# Nanobody substitutions against a bacterial glutaredoxin

The target is a glutaredoxin from Gammaproteobacteria: MTTLTLYHREGCHLCDNMADALTPLAAELRFTLAYVDIDADPELRQRFNEKIPVLMVGEDVVCCHFLDEKALRQALTDG

The starting binder is this nanobody, numbered sequentially along its chain: QVQLQESGGGLVQPGGSLRLSCAASGTISHNNSMGWYRQAPGKERELVASIRFFGRTKYAESVEGRFTISRDNVKNTLYLQMNSLKPEDTAMYYCRDFIYDSWGQGTQVTVSS

Predicted complex (target, then binder):
Amino acid sequence: MTTLTLYHREGCHLCDNMADALTPLAAELRFTLAYVDIDADPELRQRFNEKIPVLMVGEDVVCCHFLDEKALRQALTDG
Amino acid sequence: QVQLQESGGGLVQPGGSLRLSCAASGTISHNNSMGWYRQAPGKERELVASIRFFGRTKYAESVEGRFTISRDNVKNTLYLQMNSLKPEDTAMYYCRDFIYDSWGQGTQVTVSS
Repeated sequence: MTTLTLYHREGCHLCDNMADALTPLAAELRFTLAYVDIDADPELRQRFNEKIPVLMVGEDVVCCHFLDEKALRQALTDG
Repeated sequence: QVQLQESGGGLVQPGGSLRLSCAASGTISHNNSMGWYRQAPGKERELVASIRFFGRTKYAESVEGRFTISRDNVKNTLYLQMNSLKPEDTAMYYCRDFIYDSWGQGTQVTVSS
């Protein structure tokens, strides 16, 4: 079961939008989402500060700011 | 593919309180963006309060400070705590899931002396 990580921050409306869009896709494409608040870790804040939301699989970035559904589907079917 | 069922409405005196519940079932995330709407007779349905995926809330000006939206992700239930109720709060109250654009059947709140 593939796990994707959504890096987010409190008060981020783009983060809410991406999470909302990912919810039905997680059921359709059968992946699990983990959510990481970047403000909980200074290194994450420094890395992701102006880039959030960031969706990742492993160490690879799938998309930033806005959901790229094509990129998501490609990342899940590459193997 | 979300079904929503409201409860907790009723008749209450001005200044009273009620807590509305909206039980969600079906294919859901625990954190779906959701909201409460209301519609008084002869008026358009209006947003009362909403809660987003990561917990950000918004309230209509007419209810801010008196109503509180919250949710219990374990029970998949959305709440609206309504305090200091006024006759103008009388309406049918509806729960809405923004992800699947699903609505409940509504629960009547009547504030009358």

All structures and binding changes here are computational predictions, and none has been confirmed by measurement.

Candidate 1. Q: The binder's Ile99, in CDR3, packs against Asp20 and Pro24 on a target helix. Is Ile99His predicted to bind better or worse than the starting design? A: Far worse, so Ile99 stays. The model finds no reliable way to dock the variant. A flat, polar ring may be a poor replacement for a compact hydrocarbon against the target's proline.

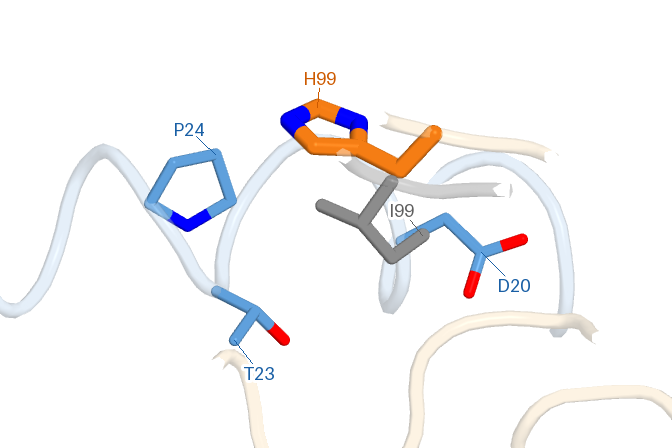
Ile99His near the target's Asp20, Thr23 and Pro24, with the old side chain in gray, the new one in orange and target residues in blue. Only one of the repeated predictions is pictured each time, with dashes for its possible hydrogen bonds; the text follows the consensus of the predictions, so the two can differ.

Candidate 2. Q: Ile99Leu puts an isomer in place of the same binder residue beside the target's Asp20 and Pro24. Is it tolerated without loss of predicted affinity? A: No, predicted affinity falls sharply, and the substitution is dropped. Again there is no trustworthy pose. Leucine is similarly hydrophobic but branches one carbon farther from the backbone, which suggests that shape matters here.

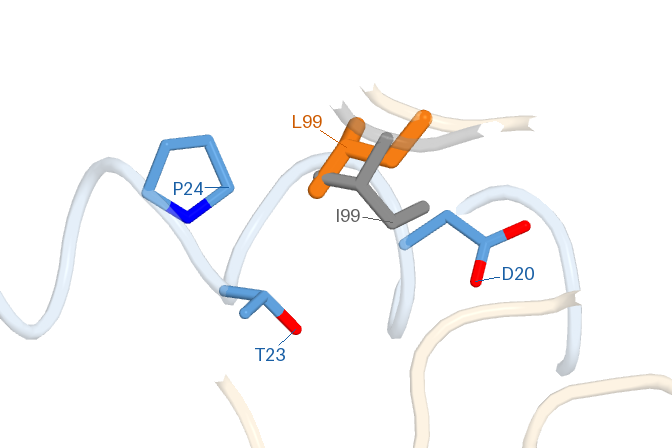
Ile99Leu beside the target's Asp20, Thr23 and Pro24.

Candidate 3. Q: The binder's Phe54, in CDR2, packs against the target's Leu6, His8 and Tyr35 on strands and Cys15, Asp16 and Ala19 on a helix. It also makes a backbone hydrogen bond with that Asp16. Would Phe54Met be expected to lose grip? A: Yes, the predicted grip loosens greatly, and Phe54 is kept. No convincing complex emerges. A flexible methionine probably cannot fill the space between helix and strands as a broad, rigid ring does.

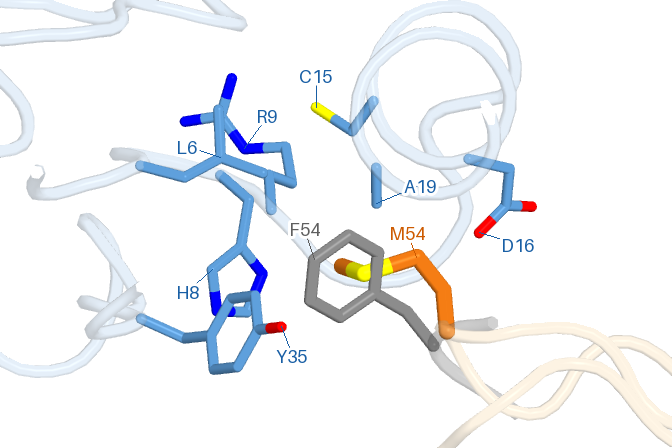
Phe54Met among target residues including Leu6, His8, Cys15, Asp16, Ala19 and Tyr35.

Candidate 4. Q: The binder's Asn32, in CDR1, only grazes the target's Thr23, while its Ile99 rests on the target's Asp20 and Pro24. Is there any predicted benefit from Asn32Thr with Ile99Val? A: Yes, and the pair becomes the best design so far. Thr32 packs against Thr23, and Val99 keeps the isoleucine's contacts. The target's Asp20 also gains a backbone hydrogen bond with the binder's Ser33 and packing from its Phe53. Valine branches next to the backbone like isoleucine, which may be why it fits, but neither substitution can be credited alone.

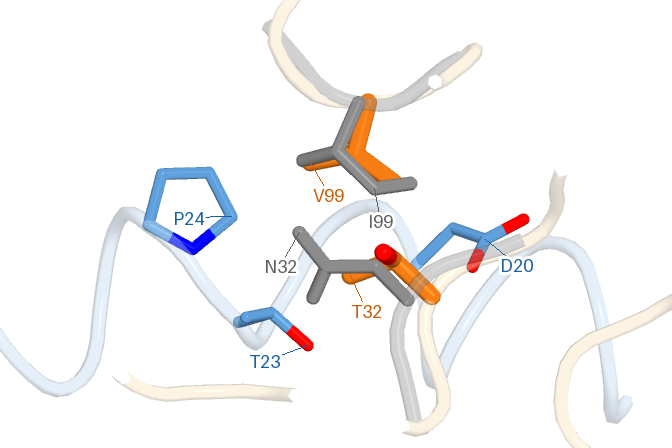
Asn32Thr and Ile99Val with the target's Asp20, Thr23 and Pro24.

Candidate 5. Q: The binder's Thr32 now packs on the target's Thr23, which its Tyr100 in CDR3 brushes. Does Thr32Leu with Tyr100Thr raise predicted binding? A: It doesn't; it lowers it, and neither is kept. Neither new side chain holds a steady target contact, and the recently gained links from the binder's Ser33 and Phe53 to the target's Asp20 disappear. The binder may sit less snugly on the helix, though the pair does not reveal which substitution is responsible.

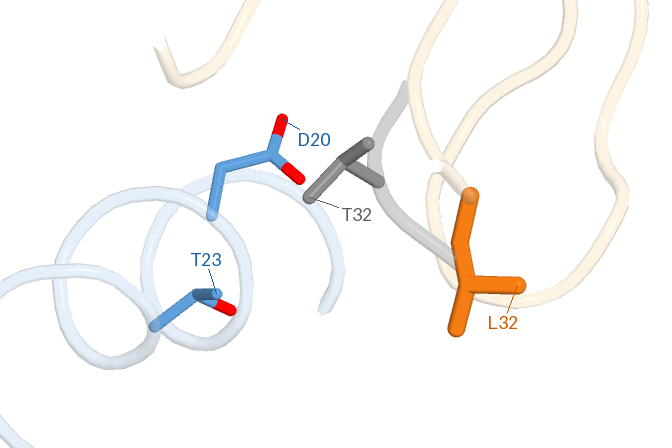
Thr32Leu with the target's Asp20 and Thr23.

Candidate 6. Q: The binder's Ser33, in CDR1, hydrogen-bonds with the target's Asp20 through both side chain and backbone. Should Ser33Phe bind better or worse than the best design so far? A: Worse, by prediction, so Ser33 remains. Phe33 makes only glancing contact with Asp20, and the binder's Thr32 comes off the target's Thr23. A phenyl ring has no hydroxyl to offer a carboxylate, and its bulk may push the loop away.

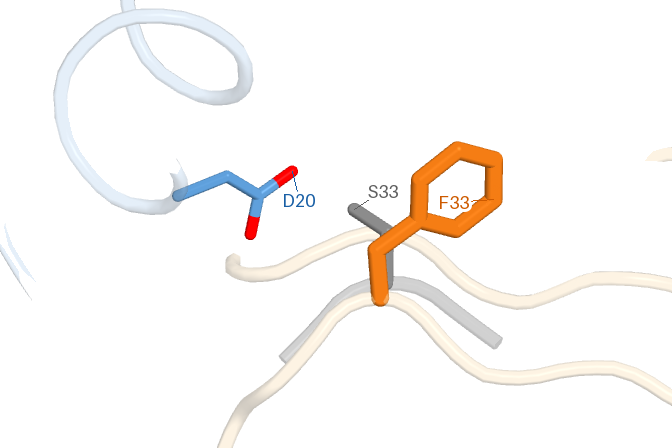
Ser33Phe next to the target's Asp20.

Candidate 7. Q: The binder's Phe54 lies between the target's helix at Cys15, Asp16 and Ala19 and its strands at Leu6, His8 and Tyr35. Is Phe54Leu tolerated without loss of modelled affinity? A: No, the modelled loss is large, and the substitution is discarded. The variant cannot be placed with confidence. Like methionine, leucine is hydrophobic but lacks a flat ring, so greasiness alone seems insufficient.

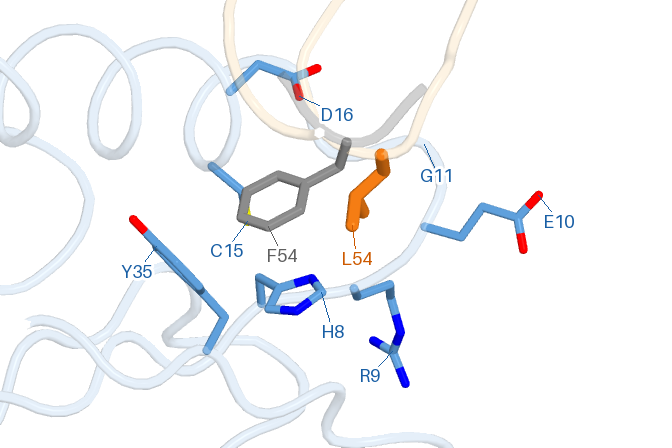
Phe54Leu laid onto the earlier design's pose, near target residues including His8, Cys15, Asp16 and Tyr35.

Candidate 8. Q: The binder's Thr32 touches the target's Thr23. Its Phe53, in CDR2, packs on the target's Asp16, Ala19, Asp20 and Tyr35, with a backbone hydrogen bond to Asp16. Would Thr32Leu with Phe53Val be expected to lose grip? A: Yes, the predicted grip is far looser, and both are set aside. Leu32 has no stable contact, and Val53 reaches only Ala19 and Tyr35. The binder's Ser33 loses its backbone bond with the target's Asp20, and its Val99 leaves the target's Pro24. The binder's His30 picks up hydrogen bonds to the target's Thr23 and Tyr35 and packs on the latter, evidently without compensating. The pair may shift the binder along the surface.

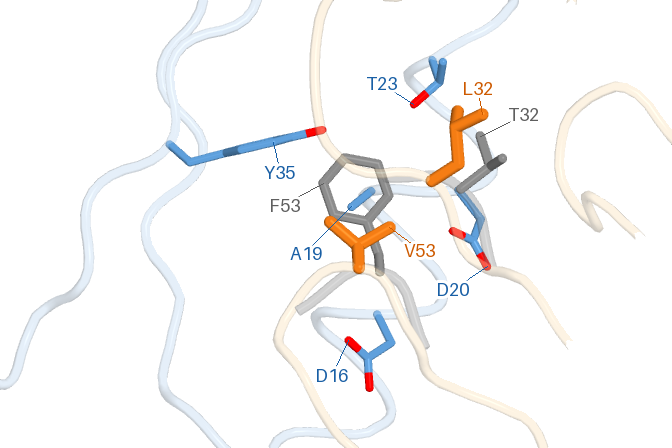
Thr32Leu and Phe53Val with the target's Asp16, Ala19, Asp20, Thr23 and Tyr35.

Candidate 9. Q: The binder's Arg56, in CDR2, forms a salt bridge with the target's Asp16, and both packs against and hydrogen-bonds to the target's His13. Is any benefit predicted from Arg56Ser? A: Yes, and it joins the best design so far. Ser56 merely skims Asp16, so the contacts do not explain the gain. Perhaps immobilizing a long arginine and stripping its water cost more than its interactions returned.

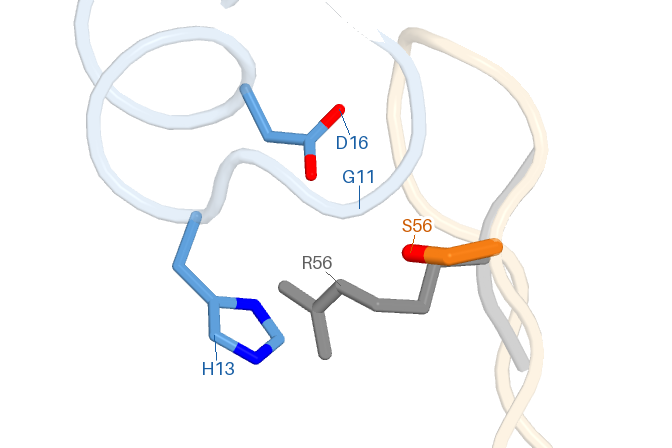
Arg56Ser near the target's Gly11, His13 and Asp16.

Candidate 10. Q: The binder's Thr57, in CDR2, has no regular contact with the target. Does Thr57Ile raise computed binding? A: It doesn't; computed binding drops, and Thr57 stays. Ile57 is also off the interface, yet the binder loses Thr32's packing on the target's Thr23, Ser33's backbone bond with the target's Asp20 and Phe53's packing on the target's Asp16. The effect looks indirect, possibly through a change in loop shape.

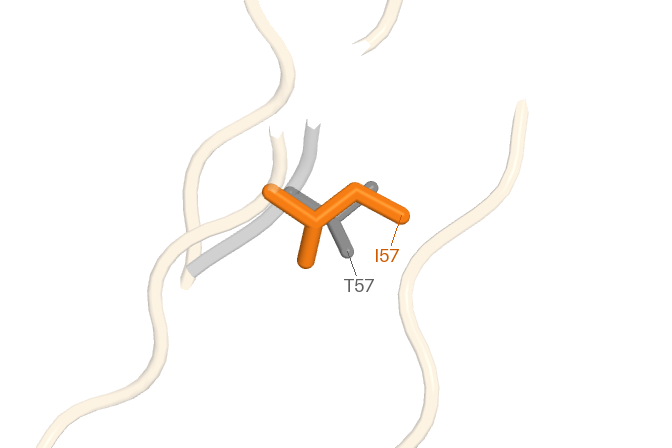
Thr57Ile, with no target residue close enough to draw.

Candidate 11. Q: The binder's Asn31, in CDR1, makes no lasting target contact. Is Asn31Asp predicted to bind better or worse than the best design so far? A: Worse, and it is not carried forward. Asp31 makes no lasting contact either, leaving no direct explanation. Extra negative charge might be unwelcome on a binder facing the target's Asp16 and Asp20, but that is a guess.

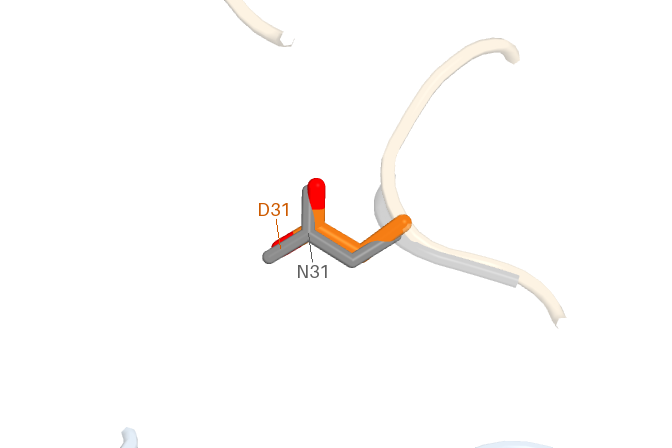
Asn31Asp, with no target residue within drawing range.

Candidate 12. Q: The binder's Ile28, also in CDR1, does not steadily touch the target. Is Ile28Ser tolerated without loss of predicted affinity? A: Yes, predicted affinity even improves, making this the best design so far. Ser28 stays off the interface too, so contacts cannot account for the result. A small polar residue may let the loop settle more comfortably.

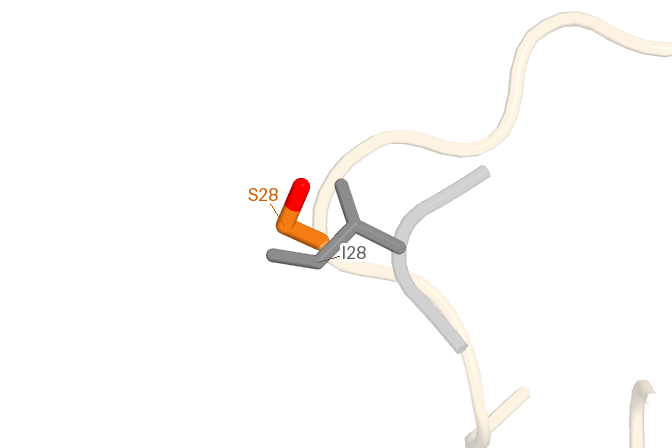
Ile28Ser, with no target residue near enough to show.

Candidate 13. Q: The binder's Met34, at the end of CDR1, has no consistent target contact. Would Met34Leu be expected to lose grip? A: Yes, its predicted grip loosens, so Met34 is retained. Leu34 forms no consistent contact, and the interface offers no explanation. This position usually points into a nanobody's core, where a different shape could disturb the support for the neighboring Ser33.

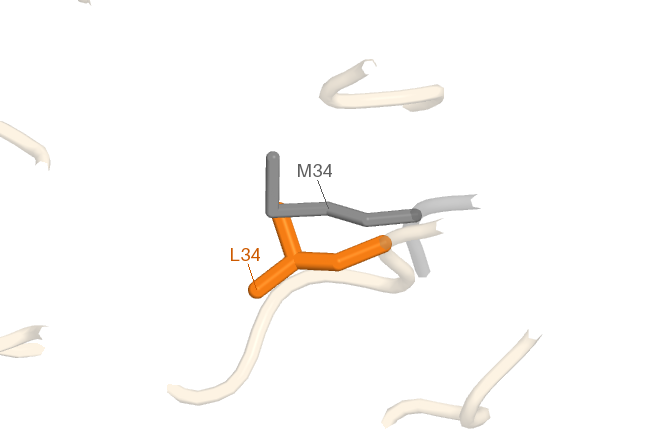
Met34Leu, shown without target residues because none is close enough.

Candidate 14. Q: The binder's Arg52, in CDR2, packs against the target's Asp16 and hydrogen-bonds to its Asn17. Is there any predicted benefit from Arg52Asn? A: None. It is a severe predicted liability and is rejected. The model yields no dependable pose. Asparagine can form hydrogen bonds, but it lacks the reach and positive charge that probably suit arginine to this acidic stretch of helix.

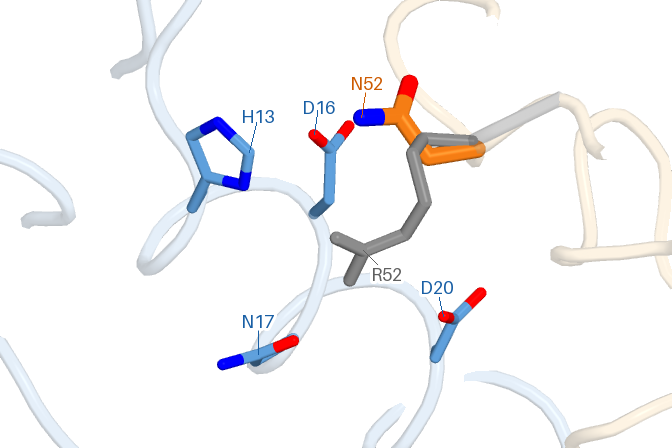
Arg52Asn laid onto the earlier design's pose, near the target's His13, Asp16, Asn17 and Asp20.

Candidate 15. Q: The binder's Thr32 still packs on the target's Thr23. Does Thr32Leu, on its own, raise predicted binding? A: It doesn't; predicted binding is about flat, and Thr32 stays. Leu32 loses steady contact, the binder's Ser33 gives up its backbone bond with the target's Asp20, and its Phe53 stops packing on the target's Asp16 and Asp20. Possibly in compensation, the binder's Arg52 gains a salt bridge with that Asp20 and its Val99 reaches Thr23. This casts suspicion on Tyr100Thr and Phe53Val in candidates 5 and 8, although those were built on an earlier design.

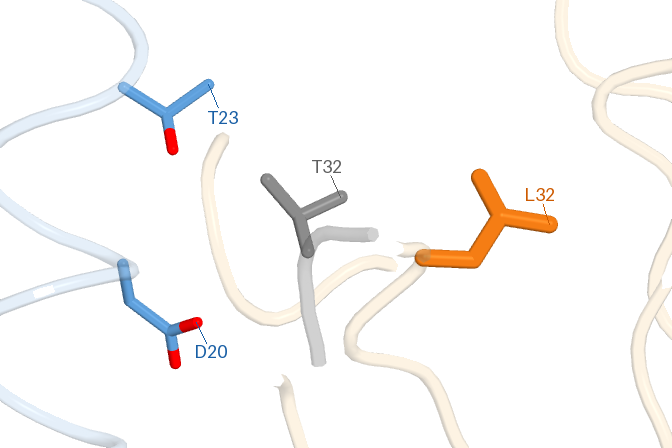
Thr32Leu beside the target's Asp20 and Thr23.

Candidate 16. Q: The binder's Ser33 hydrogen-bonds to the target's Asp20, and its Val99 packs on the target's Asp20 and Pro24. Should Ser33Arg with Val99Arg bind better or worse than the best design so far? A: Far worse, by prediction, and neither is adopted. No credible docking is found. Positive charge might seem a natural match for aspartate, but these long side chains probably crowd a spot where small ones fit closely. Their separate effects are unknown.

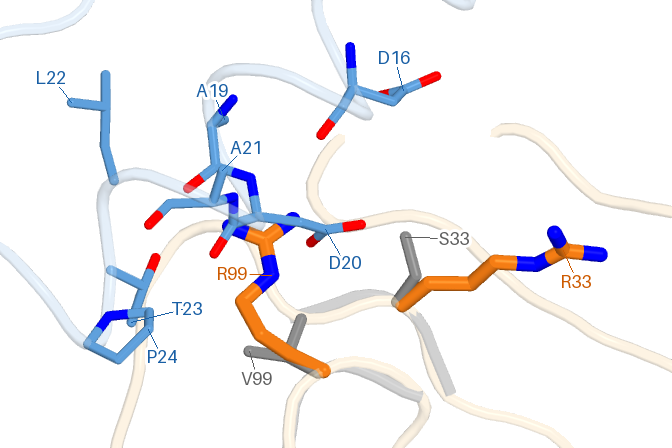
Ser33Arg and Val99Arg laid onto the earlier design's pose, near target residues including Asp16, Asp20, Thr23 and Pro24.

Candidate 17. Q: The binder's Ser56 lightly touches the target's Asp16, and its Tyr100 now packs on the target's Pro24. Is Ser56Asn with Tyr100Gln tolerated without loss of computed affinity? A: No, computed affinity drops steeply, and both are left behind. Asn56 packs on the target's Gly11 and hydrogen-bonds to that residue's backbone and to Asp16, while the binder's Arg52 gains a salt bridge with the target's Asp20. Gln100 holds no steady contact. Losing an aromatic ring against proline may outweigh the added polar bonds, but neither substitution is tested alone.

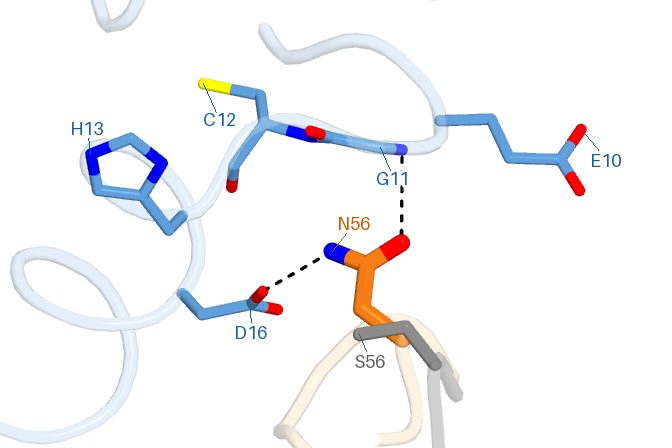
Ser56Asn near target residues including Gly11, His13 and Asp16.

Candidate 18. Q: The binder's Thr32 meets the target's Thr23, and its Arg52 meets the target's Asp16 and Asn17. Would Thr32Leu with Arg52Asp be expected to lose grip? A: Yes, the predicted grip weakens drastically, and the pair is discarded. The complex has no reliable pose. Since Thr32Leu alone is about neutral on this same design, Arg52Asp is the likely cause. It shortens the side chain and places negative charge near the target's aspartates.

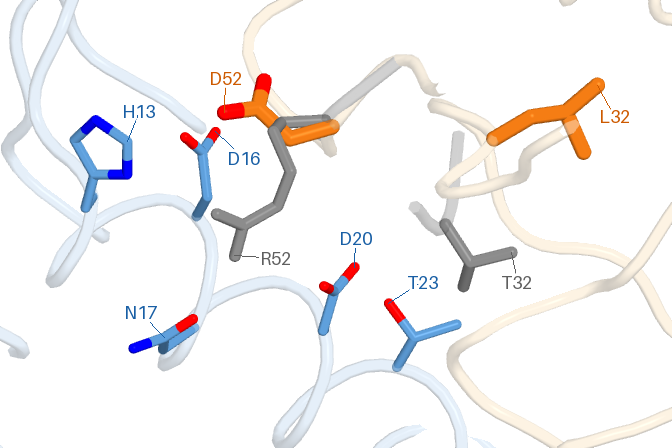
Thr32Leu and Arg52Asp laid onto the earlier design's pose, with the target's His13, Asp16, Asn17, Asp20 and Thr23.

Candidate 19. Q: The binder's Phe54 remains packed against the target's Leu6, His8, Cys15, Asp16, Ala19 and Tyr35. Is any benefit predicted from Phe54Val? A: None. The predicted penalty is large, and Phe54 stays. As with methionine and leucine, the model cannot settle on a pose. Valine is smaller still and probably leaves much of the ring's space empty.

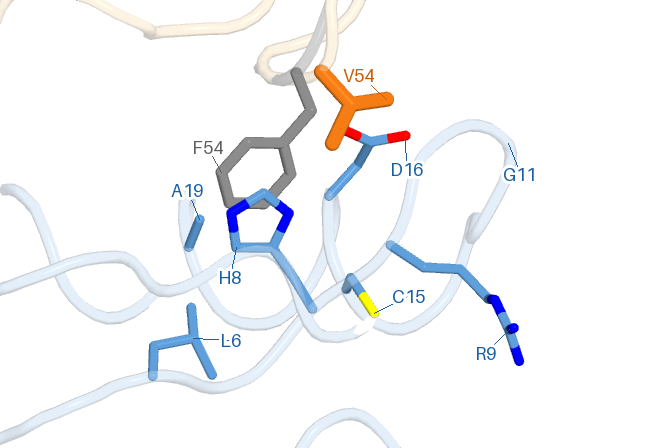
Phe54Val laid onto the earlier design's pose, among target residues including Leu6, His8, Cys15, Asp16 and Ala19.

The best design overall is candidate 12, which carries Ile28Ser, Asn32Thr, Arg56Ser and Ile99Val. It has a confidently modelled interface and is predicted to bind far better than the starting nanobody.

Its sequence is: QVQLQESGGGLVQPGGSLRLSCAASGTSSHNTSMGWYRQAPGKERELVASIRFFGSTKYAESVEGRFTISRDNVKNTLYLQMNSLKPEDTAMYYCRDFVYDSWGQGTQVTVSS

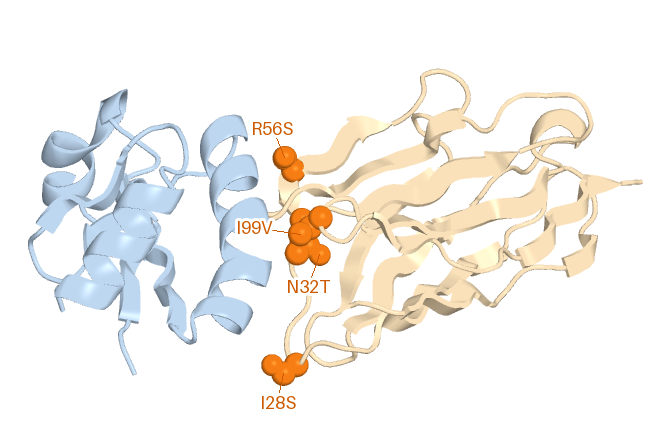
The whole final complex, with the target in pale blue, the binder in pale orange and side chains that differ from the start as orange spheres.

So what does this glutaredoxin want from a binder? The predictions favor an aromatic pair in CDR2, with Phe54 bridging the target's helix and strands and Phe53 covering the target's Asp16, Ala19, Asp20 and Tyr35. The evidence is strongest for Phe54, since Phe53 is only changed in a pair. They also favor the long, positive Arg52 beside the target's Asp16 and Asn17, and the small, hydrogen-bonding Ser33 at its Asp20.

Near the target's Pro24, the predictions favor a compact side chain branched next to the backbone at binder position 99, either valine or isoleucine, and probably the ring of Tyr100. Binder position 32 is more forgiving, with threonine and leucine faring about equally. Serine is preferred to the original residues at binder positions 28 and 56, for reasons the contacts leave open.

In the binder, the predictions argue against aliphatic replacements for Phe54, short neutral or acidic residues at 52, bulk at 33, and leucine or histidine at 99. Asn31, Met34 and Thr57 also deserve caution, because the substitution tried at each lowers predicted binding even though none of them steadily touches the target.